# Editing a minibinder against a DUF4189 protein

A lone phenylalanine, set on a strand beside a helix bearing leucines and a methionine, is the only aromatic residue at this binding site. The target is a DUF4189 domain-containing protein from Pseudomonadota, and its partner is a 68-residue helical minibinder. All structures here, and all judgments of whether an edit helps or harms binding, are computed rather than measured.

Target sequence: MRESRYGAVAVYFTNGLWDSRKMFASVHGINSVQRARQMALQACNRKSGRTCKIYFDYGNQCASVVMGQSSQGLEGFPGLSTQRGQAALDAMQKCLAANAKGCEFVMQEECSLPIY

Starting binder: QVDFFEILREYLARERERSRDPRVRRAAEEALRHLDDPAARNAAVVRFLEVDPPGFARFYGEEVRRRQ

The binder initially uses helices 1, 3 and 4 to cover the target helix from Q86 to A97 and nearby target F105. Each mutant is built from and compared with the reference, meaning the best design so far. Edited residues always belong to the binder.

## 1. F4->L

F4, on helix 1, rests against target L89, M92 and F105. Against the reference, F4->L is predicted to bind far more weakly, so F4 stays. No reliable bound arrangement emerges. Leucine may be too small to replace the ring on this hydrophobic patch.

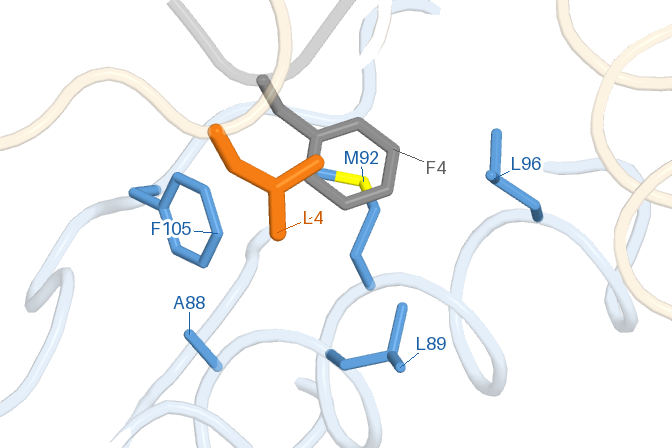
F4->L near target L89, M92 and F105, with the old side chain gray, the new one orange and target residues blue. In every panel, a dashed line is a polar contact in that particular model; only those that persist from model to model count as bonds in the text.

## 2. F5->L and L49->Q

F5, on helix 1, meets target L96, while L49, on helix 3, meets target L89 and Q93. This mutant is dropped, with much worse predicted binding. Its placement is uncertain. Both edits reduce hydrophobic surface, and either could be responsible.

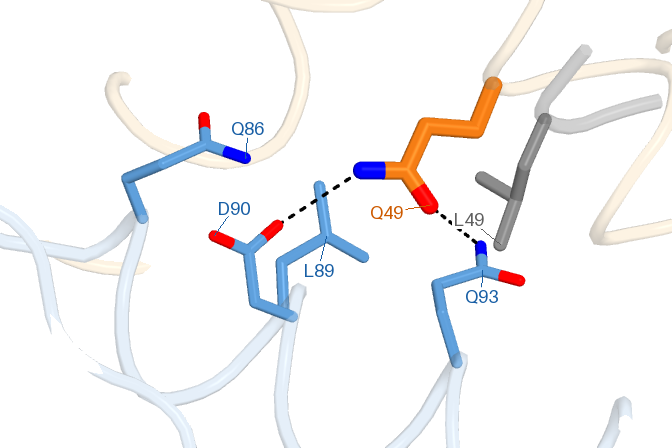
L49->Q beside target L89 and Q93.

## 3. P53->R

P53, on helix 4, only grazes target L89. Once P53->R is made, the modelled interaction is strengthened, and this mutant becomes the reference.

Arginine lies along target L89 and Q93 and hydrogen-bonds to the latter, probably benefiting from its long stem and polar tip. Binder N42 gains a hydrogen bond to target N99, although binder L49 leaves target L89 and binder Y60 leaves target A88.

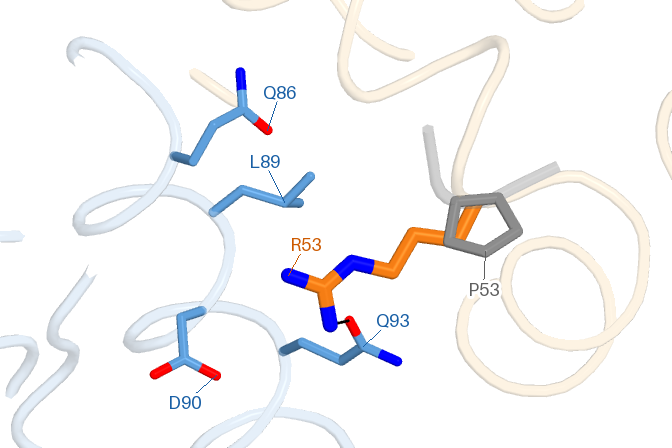
P53->R among target Q86, L89, D90 and Q93.

## 4. N42->L

N42, on helix 3, touches target L96 and hydrogen-bonds to the target loop at N99 and the A100 backbone. Per the model, N42->L sharply lowers affinity, so N42 stays. The mutant has no dependable placement, plausibly because leucine's side chain cannot form the amide's hydrogen bonds.

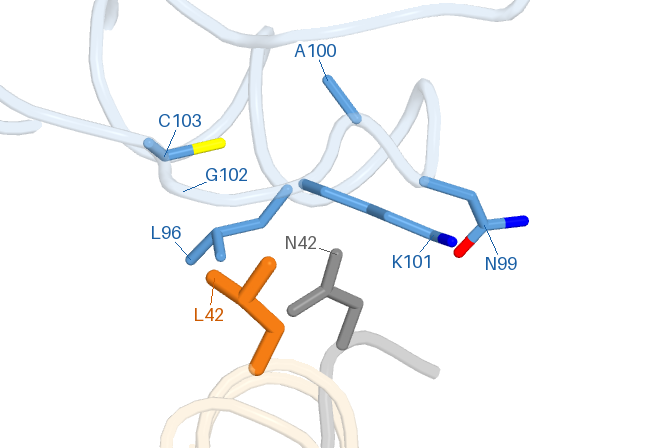
N42->L near target L96, N99 and A100.

## 5. L49->K

L49 now leans on target Q93. The predicted effect of L49->K is greatly reduced engagement, and the reference stands. With no trustworthy complex to inspect, one guess is that a charge is costly at this partly covered position.

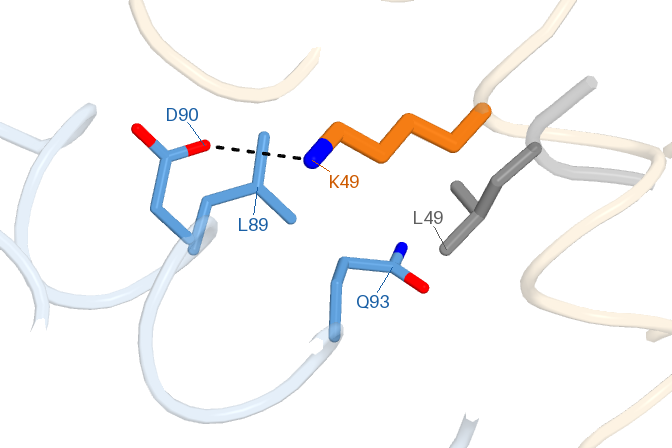
L49->K beside target L89, D90 and Q93.

## 6. V46->Y

V46, on helix 3, sits against target L96 and A97. What V46->Y does is reduce predicted binding, so valine stays.

Tyrosine keeps both partners. Binder V2, R41 and Y60 gain contacts with target Q108, C103 and G85, respectively, but binder N42 loses its hydrogen bond to target N99. The bulky ring may shift the binder into a poorer fit.

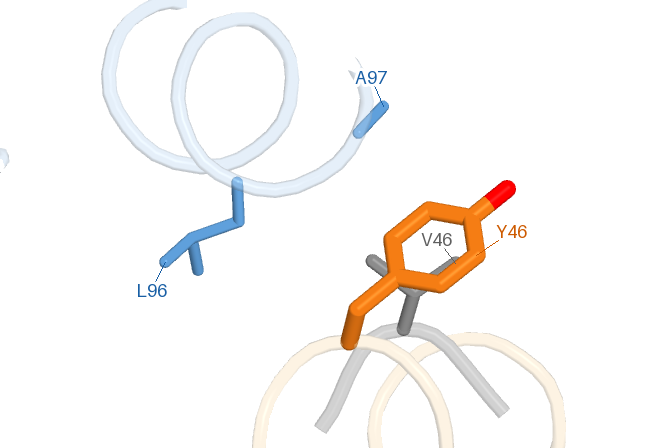
V46->Y against target L96 and A97.

## 7. Y60->A

Y60, on helix 4, hydrogen-bonds to target Q108. Compared with the reference, Y60->A is computed to bind more weakly and is set aside. Alanine makes no lasting target contact, presumably because it cannot reach.

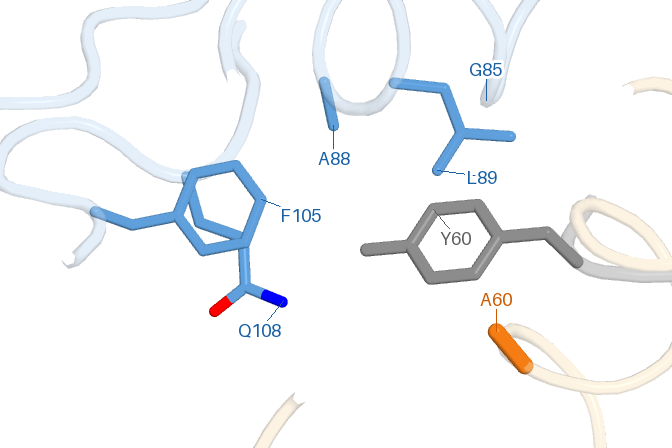
Y60->A near target A88, F105 and Q108.

## 8. G61->D

G61, on helix 4, brushes target Q86. The G61->D mutant is a keeper, predicted to bind better, and becomes the reference.

Aspartate settles against target G85, while target L89 gains binder Y60 and loses binder F4. Added contact or a steadier helix without glycine may outweigh repulsion from nearby target E109.

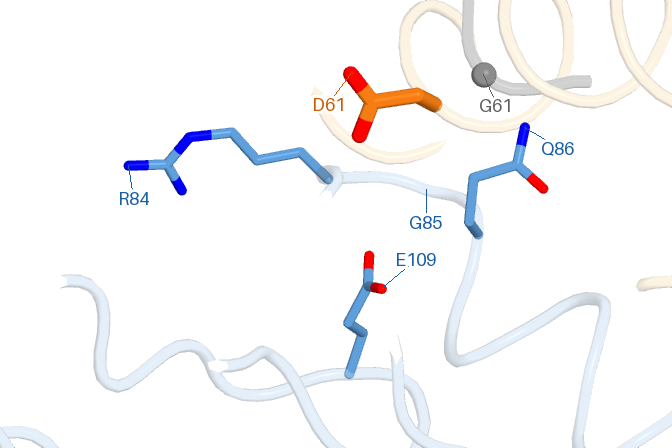
G61->D with target R84, G85, Q86 and E109.

## 9. N42->L

In this reference, N42 still meets target L96 and hydrogen-bonds to target N99 and the A100 backbone. With N42->L in place, the predicted interaction is severely undermined, and the edit is discarded. Again no convincing complex forms, suggesting that D61 cannot compensate for losing the amide.

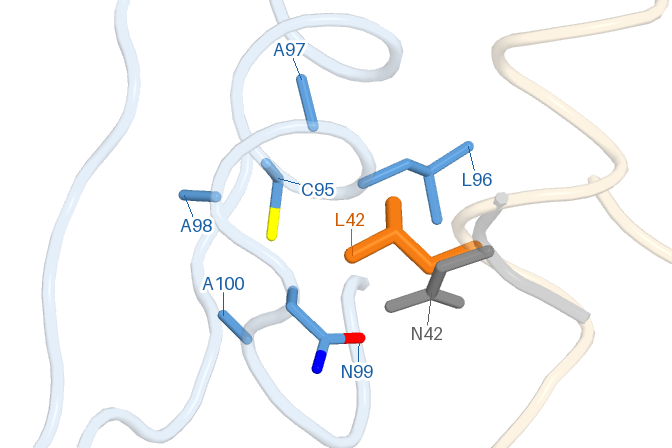
N42->L, laid onto the earlier design's pose, near target L96, N99 and A100.

## 10. N42->H and Y60->F

N42 has those same partners, and Y60 lies against target L89 and F105. The model indicates that this pair lowers affinity, so neither edit is kept.

Histidine touches target L96 and N99 and preserves the A100 backbone bond, but not the hydrogen bond to N99. Phenylalanine keeps target F105, while target L89 returns to binder F4. Either edit could explain the decline.

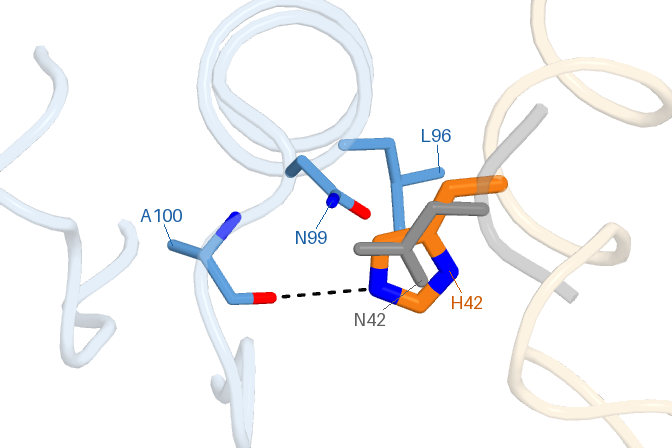
N42->H beside target L96, N99 and A100.

## 11. P54->R and A57->G

On helix 4, P54 has no persistent target contact, and A57 skims target Q86 and L89. Computed engagement improves with these edits, and both enter the reference.

R54 only grazes target Q86, as G57 does target G85, Q86 and L89. Nearby, the backbone of binder R53 gains a hydrogen bond to target Q86, and binder Y60 and D61 reach target A88 and R84, respectively. Helix 4 may be seating better, though neither edit can be credited alone.

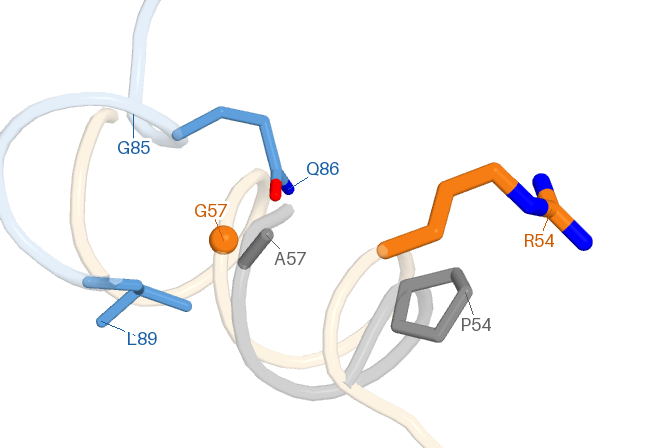
P54->R and A57->G near target G85, Q86 and L89.

## 12. V2->Y

V2, in a loop at the binder's beginning, lightly touches target Q108. V2->Y essentially leaves predicted binding as it was, so the reference is unchanged. Tyrosine makes the same marginal contact, suggesting that its extra surface goes unused.

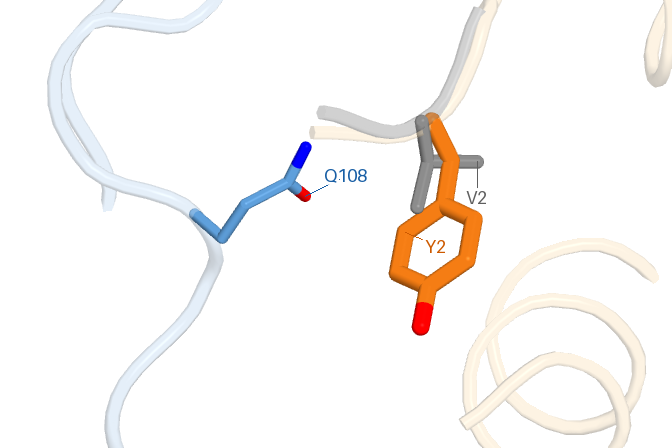
V2->Y beside target Q108.

## 13. F5->V and N42->F

F5 now brushes target L96 and C103, while N42 holds target L96, N99 and A100. Relative to the reference, expected binding is far weaker, and both edits are dropped. The binder cannot be placed reliably. Loss of the amide would fit the N42->L results, but F5->V may contribute.

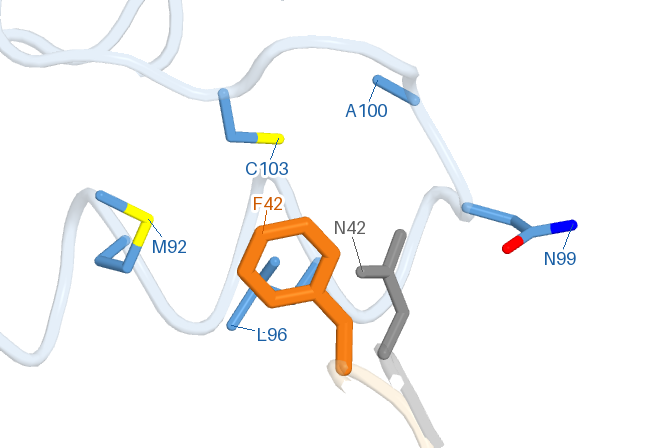
N42->F, laid onto the earlier design's pose, near target L96, N99 and A100.

## 14. E50->L

E50, on helix 3, just reaches target Q93. The E50->L mutant brings no clear predicted gain or loss and is not carried forward. Leucine's contact is equally faint, so charge here probably matters little.

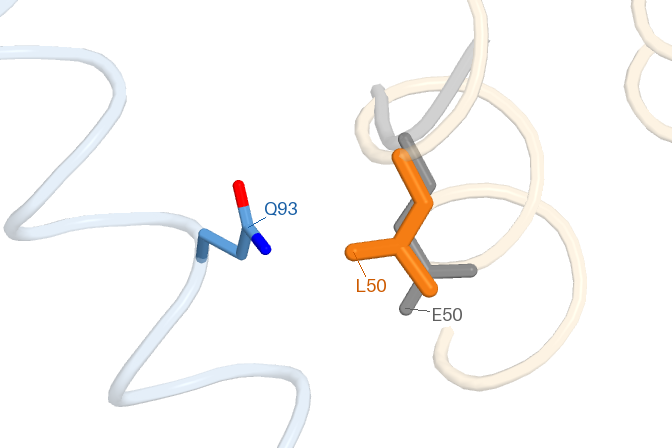
E50->L beside target Q93.

## 15. L49->I and Y60->H

L49 contacts target Q93, while Y60 rests on target A88 and F105 and hydrogen-bonds to target Q108. Once both edits are made, the modelled interaction strengthens, giving a new reference.

Isoleucine retains target Q93, which binder V46 now also meets, and histidine retains only target F105. Binder R53 loses its hydrogen bond to the target Q86 backbone, along with its packing and salt bridge to target D90. These contacts do not readily explain the gain, and neither edit is tested alone.

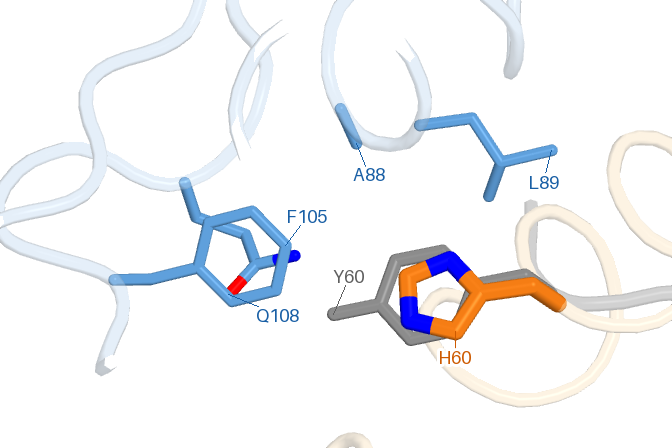
Y60->H near target A88, L89, F105 and Q108.

## 16. N42->E and R54->A

N42 touches target L96 and hydrogen-bonds to the target A100 backbone, while R54 skims target Q86. Per the model, these edits lower affinity, so the reference stands.

Glutamate keeps target L96 but loses the bond, perhaps because its carboxylate has no hydrogen to donate. Alanine still grazes target Q86. Binder R53 regains its bond to the target Q86 backbone, and binder I49 loses target Q93. The edits' effects cannot be separated.

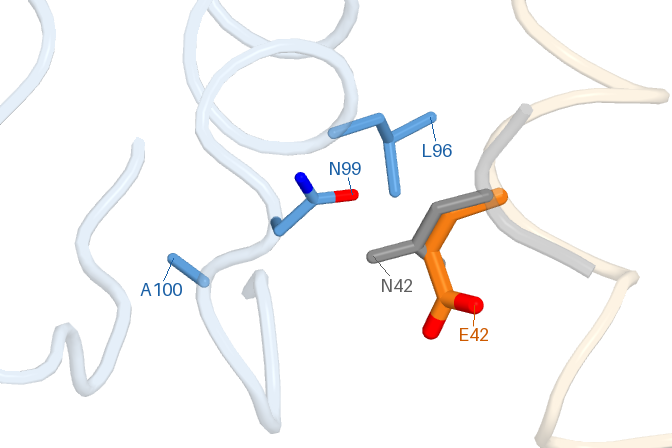
N42->E beside target L96, N99 and A100.

## What this target wants

The best design is mutant 15, predicted to bind far better than the start, with a confidently modelled interface. It carries L49->I, P53->R, P54->R, A57->G, Y60->H and G61->D.

Final binder: QVDFFEILREYLARERERSRDPRVRRAAEEALRHLDDPAARNAAVVRFIEVDRRGFGRFHDEEVRRRQ

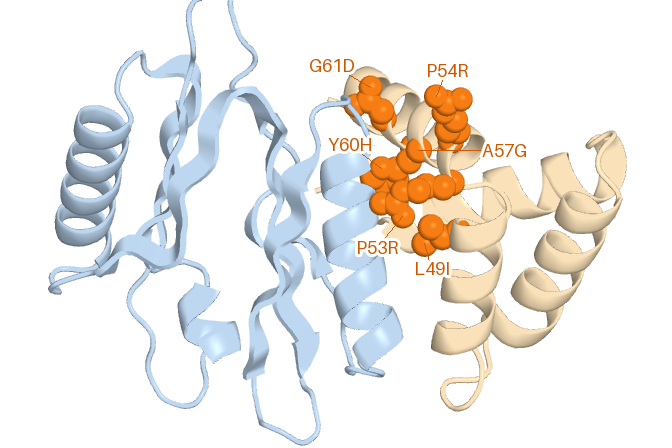
The final complex, with the target pale blue, the binder pale orange and side chains that differ from the start as orange spheres.

The predictions favor a hydrophobic center. Binder position 4 suits an aromatic ring against target M92 and F105. Position 46 suits compact valine against target Q93, L96 and A97, and position 49 a branched hydrophobic residue against target Q93. Binder V45 and F56 cover target L96 and L89, respectively, though neither is ever edited.

Around that center, they favor polar side chains: asparagine at 42 bonding to the target A100 backbone, arginine at 53 reaching target Q86, L89 and Q93, and aspartate at 61 beside target G85. A ring at 60 appears useful against target F105, although histidine there, like I49, R54 and G57, is supported only as part of a pair.

The predictions argue against hydrophobic replacements at binder position 42, lysine at 49, tyrosine's bulk at 46, and trading the rings at 4 and 60 for smaller aliphatic side chains.